The binder covered a patch of β-strands and adjoining loops on a DUF1176 domain-containing protein from Parvularculaceae, a surface mixing aromatic, small polar and charged side chains. It was a 72-residue minibinder that approached mainly through its second and fourth helices. All structures and outcomes described here were predicted by computation, and none was checked by experiment.

Target sequence: MILALLAAASAAAASPSGWHCRNQVEIWCDGSKGCRTAPAGQSTPLDIWADRSSYSVCAYTGCWQGKARVRRIGERHLWAGKNAPFSTAPDKEEMRSDVTLLIFESDGVGFVRAGGLATPLLCERADRPF

Starting binder: ESELVKTAKAIKTKEEAIEFLQYLPDLYFKNLEQGLVSEEDKKAAKAALKILIKKFPKFKANLYFMISEASK

Here is the predicted structure of the unmutated complex.
């Protein structure tokens, strides 16, 4: 019994280093204009990666990315990035954004705020390829 | 050798790489959604993007995303 507990702990330590998230919808919100869903064909898929100390939130046109130590709050994982530059327009202040990424461990459902995005996610444990 | 690969090899600056990244969604991915991209063109797009990953490692997140999309 003690040996089986040690083996189980060892197996748990081999989990992937990060998370990979994708969206099935794209929701944009502007506080003065409300929220909208981008229609099919006009929406940009998101590609989101995170690990213990960093995140990237990518659309086709660029990424918000930065360092943020993940916080574990119950089953939730939270990254709170501050004032991240947009990779393809790093000098444009209006393109900078705080980033909030929340992922629930039990079902992999997540949520992202970055720029105007207010978008739900489906996430899985995965080794970050970059 | 494809035009995409030739273009990727000729890119020398960050600004040129950004223009290339902005070009793909407007032409290639729209054509891909419409079924107008051959398997040969998909291979060329992936090869071009892999060249750019080596040249501009700070764009890895974008370029890896584009490779994944170009594979669809």
């Amino acid at each position: 019994m003690i040996l089986a507990l040690l083996a189980a702990a060892s197996a748990a330590a081999a989990s992937p280093s990060g998370w990979h998230c994708r969206n099935q919808v794209e929701i944009w919100c502007d506080g003065s204009k409300g929220c909208r869903t981008a229609p099919a064909g006009q929406s940009t898929p998101l590609d989101i990666w995170a690990d213990r100390s960093s995140y990237s939130v990518c659309a086709y046109t660029g990424c918000w990315q930065g360092k943020a130590r993940v916080r574990r709050i119950g089953e939730r994982h939270l990254w709170a990035g501050k004032n991240a530059p947009f990779s393809t327009a790093p000098d444009k202040e209006e393109m900078r954004s705080d980033v909030t990424l929340l992922i629930f461990e039990s079902d992999g459902v997540g949520f992202v705020r970055a720029g105007g995005l207010a978008t739900p996610l489906l996430c899985e444990r995965a080794d970050r390829p970059f | 050798e494809s035009e995409l690969v030739k273009t990727a090899k000729a890119i020398k600056t960050k600004e040129e790489a950004i223009e290339f990244l902005q070009y793909l969604p407007d032409l290639y991915f729209k054509n891909l959604e419409q079924g107008l991209v051959s398997e040969e063109d998909k291979k060329a797009a992936k090869a071009a993007l892999k060249i750019l990953i080596k040249k501009f490692p700070k764009f890895k997140a974008n370029l890896y995303f584009m490779i994944s999309e170009a594979s669809k």

Each variant was made from the parent sequence, meaning the best design up to that point. The first carried K58Q, in helix 4, where the binder's Lys58 only grazed the target's Gln65. It was predicted to bind about as avidly as the parent sequence and was not kept. Glutamine stayed just as peripheral, and the binder's Asn62 lost a hydrogen bond to the target's Ala59 backbone at no evident cost.

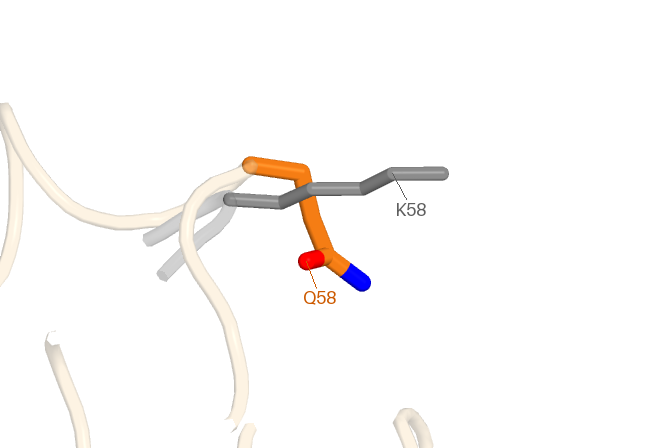
K58Q, with no target residue near enough to draw; close-ups show the old side chain in gray, the new in orange and target residues in blue. In every panel, a dashed line is a polar contact in that particular model; the text goes by what most predictions agree on, which may be fewer bonds.

K60R and E69D came together in helix 4. Lys60 had rested on the target's Phe130, while Glu69 lay against the target's Tyr60 and hydrogen-bonded to it. The pair was a predicted setback for binding. No reliable pose emerged, so although both mutations conserved charge and altered reach, neither could be singled out.

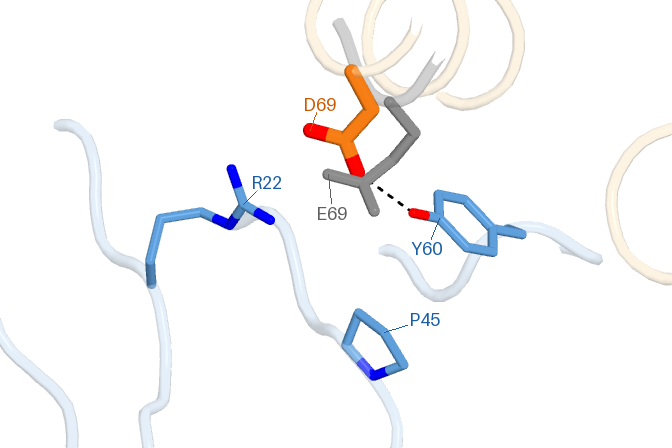
E69D with target Arg22, Pro45 and Tyr60.

E69W put an indole in place of that same Tyr60-bonded glutamate. The computed outlook for binding was negative, and the binder could not be placed with confidence. Tryptophan may have been too bulky here, and it gave up a carboxylate near the target's Arg22.

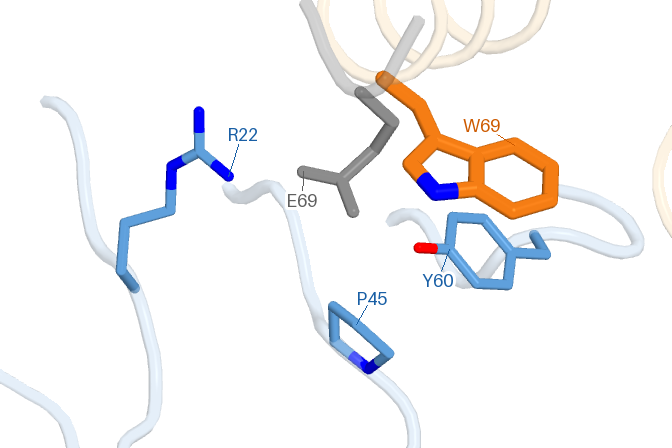
E69W with target Arg22, Pro45 and Tyr60.

A61V enlarged a helix 4 alanine that sat against the target's Phe130. The model indicated a loss in affinity relative to the parent sequence. The pose was again uncertain; perhaps a β-branched side chain suited the helix or the available space poorly.

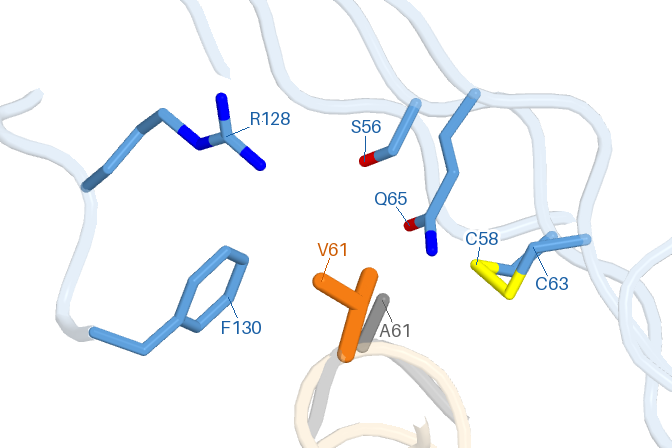
A61V amid target Ser56, Cys58, Cys63, Gln65, Arg128 and Phe130.

M66L exchanged another helix 4 residue, a methionine leaning on the target's Tyr60. This binder was expected to bind about as well as the parent sequence, which stayed in place. Leucine made the same contact, suggesting that either aliphatic side chain could cover the ring.

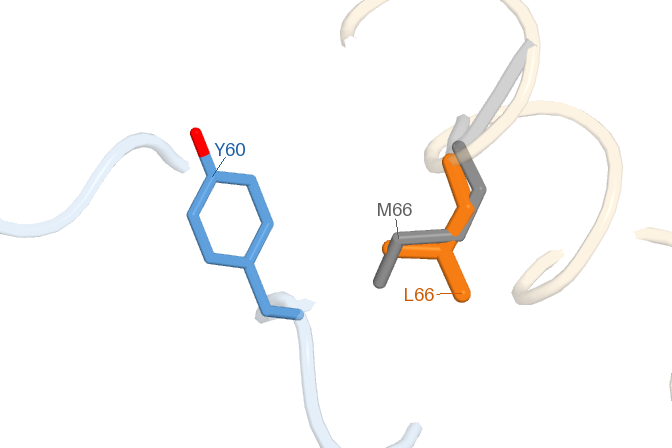
M66L beside target Tyr60.

K60F made the lysine on the target's Phe130 aromatic. It was modelled as a large setback for binding, and no trustworthy complex formed. A neighboring phenylalanine evidently did not guarantee stacking, and lysine's flexibility or charge may have mattered.

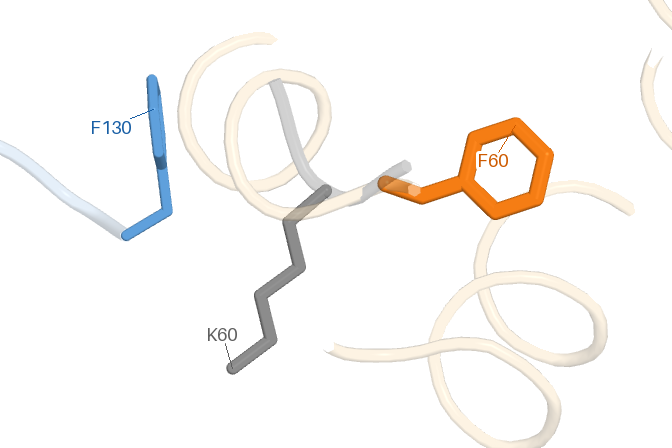
K60F beside target Phe130, with the variant laid onto the earlier design's pose.

The next variant combined I18H in helix 2 with A61P in helix 4. Ile18 had touched the target's Thr88, and Ala61 its Phe130. The predicted outlook was positive, and both mutations entered the parent sequence. His18 stayed on Thr88, while Pro61 reached the target's Ser56 and Cys63 as well as Phe130. Elsewhere, the binder's Phe59 met Thr88, and its Asn62 settled against the target's Cys58 and Tyr60 but lost the Ala59 hydrogen bond; its Phe65 left Cys58. Proline's compact ring may have fitted where valine's branch had not, though histidine's share of the credit remained unknown.

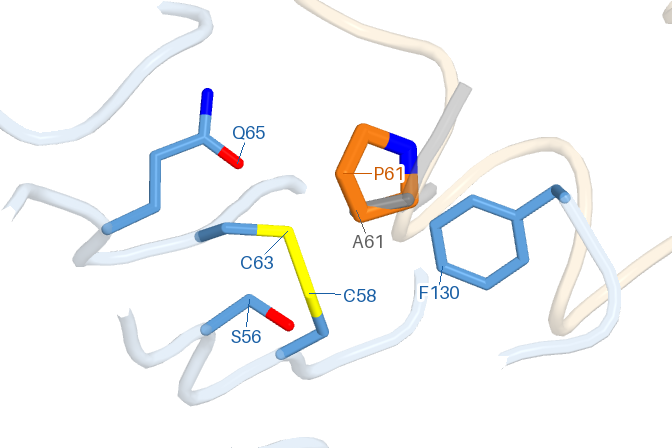
A61P amid target Ser56, Cys58, Cys63, Gln65 and Phe130.

K14E reversed the charge of a helix 2 lysine that only brushed the target's Thr88 and Pro90. Predicted affinity fell far below that of the parent sequence, and no dependable pose remained. Such faint contacts did not explain so large an effect.

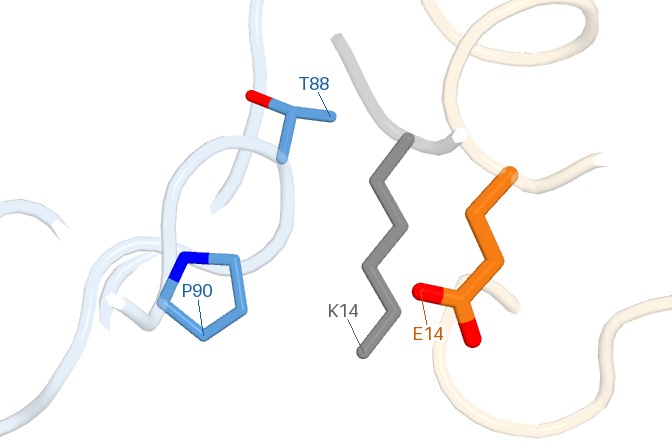
K14E near target Thr88 and Pro90.

E69D was then tried alone. In this parent sequence, Glu69 formed a salt bridge with the target's Arg22 and lay against its Tyr60. The variant was expected to bind less avidly. Yet aspartate kept both contacts and added a hydrogen bond to Tyr60. Possibly the shorter side chain reached its partners only with strain, or supported the helix less well.

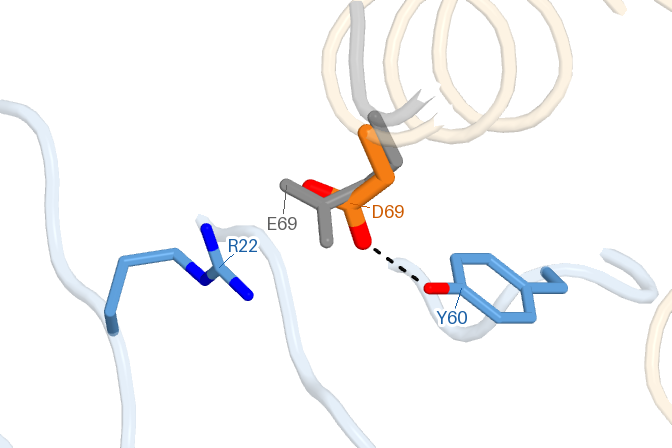
E69D with target Arg22 and Tyr60.

P61Y and F65R changed the middle of the interface. Pro61 had nestled against the target's Ser56, Cys63 and Phe130, and Phe65 against its Arg22, Pro45, Leu46, Asp47, Ala59 and Tyr60. Together they dealt predicted binding a severe setback, leaving no convincing pose. Tyrosine could have overfilled a snug site, or arginine could have buried a charge where a phenyl ring had fitted; either might have sufficed.

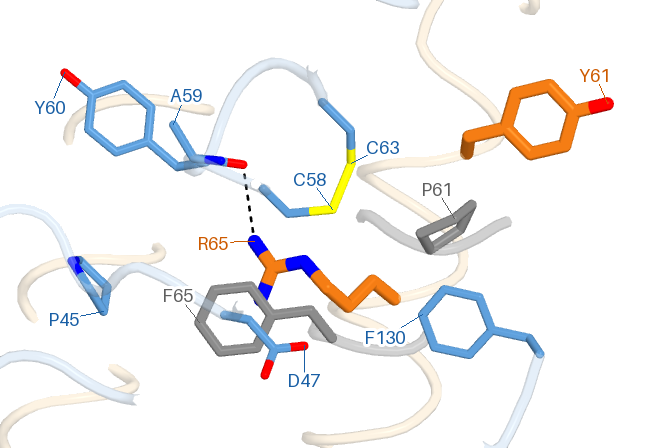
F65R and P61Y with target Pro45, Asp47, Cys58, Ala59, Tyr60, Cys63 and Phe130.

K14R and E33I both lay in helix 2, where Lys14 skimmed the target's Thr88 and Pro90 and Glu33 scarcely reached its Gly41. The modelled outlook for binding was unfavorable. Arg14 did settle on Pro90, and Ile33 on the target's Tyr60, so the added packing gave no account of the decline, nor of which mutation caused it.

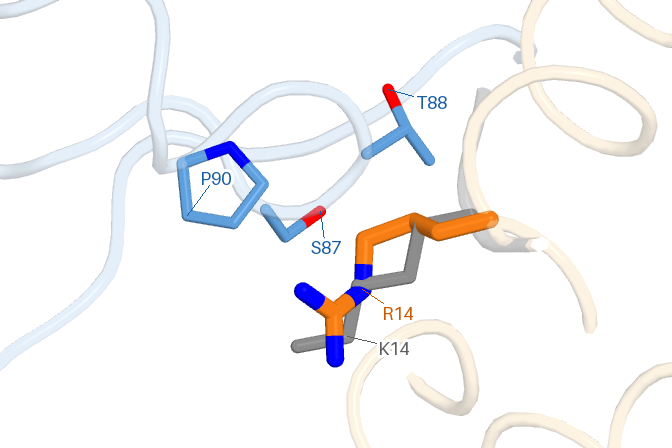
K14R near target Ser87, Thr88 and Pro90.

N62T altered the helix 4 asparagine that fitted against the target's Cys58, Tyr60, Gly62 and Cys63 and hydrogen-bonded to the Tyr60 backbone. Computed affinity dropped relative to the parent sequence. Threonine bonded to the backbone of Ala59, Tyr60 and Gly62, but packed only against Gly62. The binder's Leu21 and Phe65 picked up the target's Thr61 and Cys58, respectively, while its Tyr64 lost Pro129 and Phe65 lost Arg22. The extra hydrogen bonds apparently could not replace asparagine's broader fit.

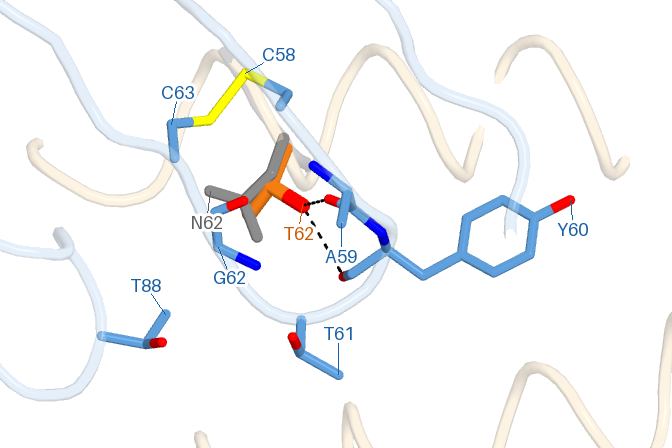
N62T with target Cys58, Ala59, Tyr60, Thr61, Gly62, Cys63 and Thr88.

P25N replaced a proline within helix 2 that rested on the target's Tyr60. This variant was predicted to bind far more avidly and became the parent sequence. Asn25 lay against the target's Thr61 instead, as did the binder's Leu21. That leucine contact had also appeared with N62T, so it was probably not the whole explanation. Restoring a backbone NH may have let the helix settle more comfortably against the loop.

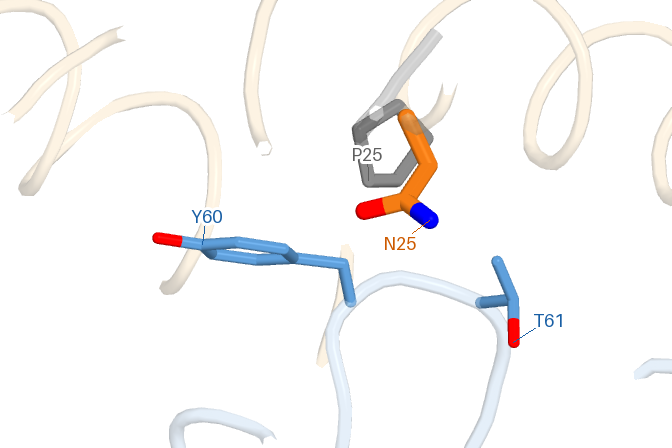
P25N beside target Tyr60 and Thr61.

L27K changed a helix 2 leucine that had no persistent contact with the target. It was a predicted improvement for binding and was carried forward. Lysine made no lasting contact either, so any benefit was presumably indirect, perhaps through the binder's own fold or surface charge.

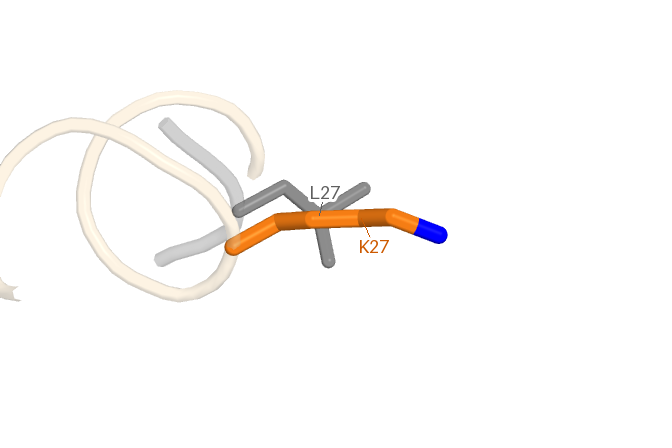
L27K, with no target residue near enough to draw.

L63F and Y64R were neighbors in helix 4. Leu63 had no regular partner on the target, whereas Tyr64 lay on its Phe130. The computed outlook was strongly negative. Phe63 remained off the interface, and Arg64 touched the target's Pro129 instead of Phe130. The binder's Glu69 gained a hydrogen bond to the target's Tyr60, while Asn62 stopped packing against that residue. Loss of the aromatic pairing was a plausible cause, but so was crowding within the binder by Phe63.

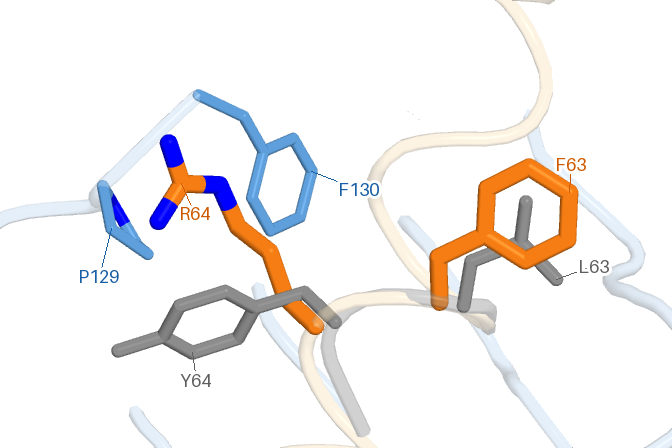
Y64R and L63F near target Pro129 and Phe130.

E69D returned in the updated parent sequence, where Glu69 still paired with the target's Arg22 and leaned on its Tyr60. The prediction was a large loss in affinity, this time without a credible pose. As before, glutamate's extra methylene seemed to matter, perhaps by letting it reach both partners comfortably.

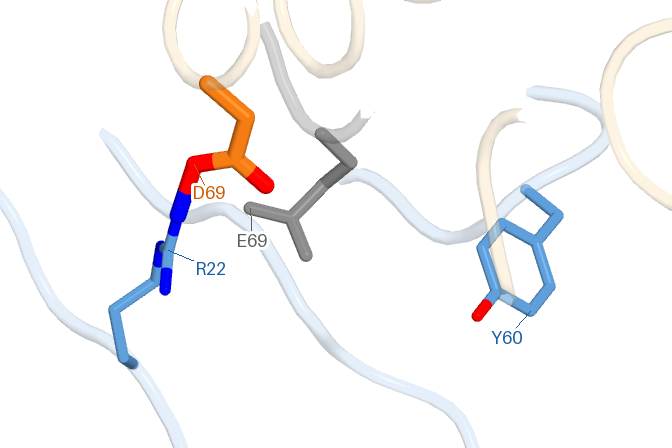
E69D beside target Arg22 and Tyr60.

The best design overall therefore carried I18H, P25N, L27K and A61P. It was predicted to bind far better than the starting binder, with a confidently modelled interface.

Final binder: ESELVKTAKAIKTKEEAHEFLQYLNDKYFKNLEQGLVSEEDKKAAKAALKILIKKFPKFKPNLYFMISEASK

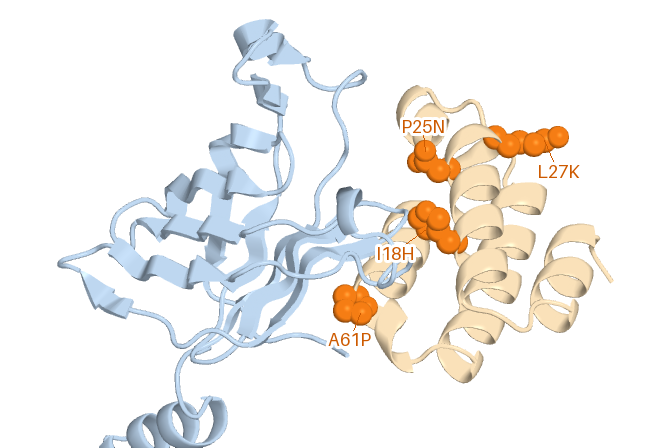
The whole final complex, with the target in pale blue, the binder in pale orange and the side chains that differed from the start as orange spheres.

Taken together, the predictions favored a binder that enclosed the target's Tyr60 with Phe29, Asn62, Phe65, Glu69 and an aliphatic residue, methionine or leucine, at position 66. Asn62 supplied both packing and a backbone hydrogen bond, and Glu69 the charge and length to pair with the target's Arg22. The target's Phe130 was best served by the binder's Lys60, compact Pro61 and aromatic Tyr64. On helix 2, the models preferred asparagine to proline at 25, beside the target's Thr61, and lysine to leucine at 27, off the interface. They retained Lys14 on the target's Pro90, and His18 against its Phe86 and hydrogen-bonded to its Thr88, although histidine was never tried alone.

The predictions disfavored glutamate at binder position 14, phenylalanine at 60, valine at 61, threonine at 62, and aspartate or tryptophan at 69. Tyrosine at 61 and arginine at 64 or 65 also looked risky, though each was seen only alongside another mutation. Throughout, well-fitting side chains appeared to count for more than added bulk or extra hydrogen bonds.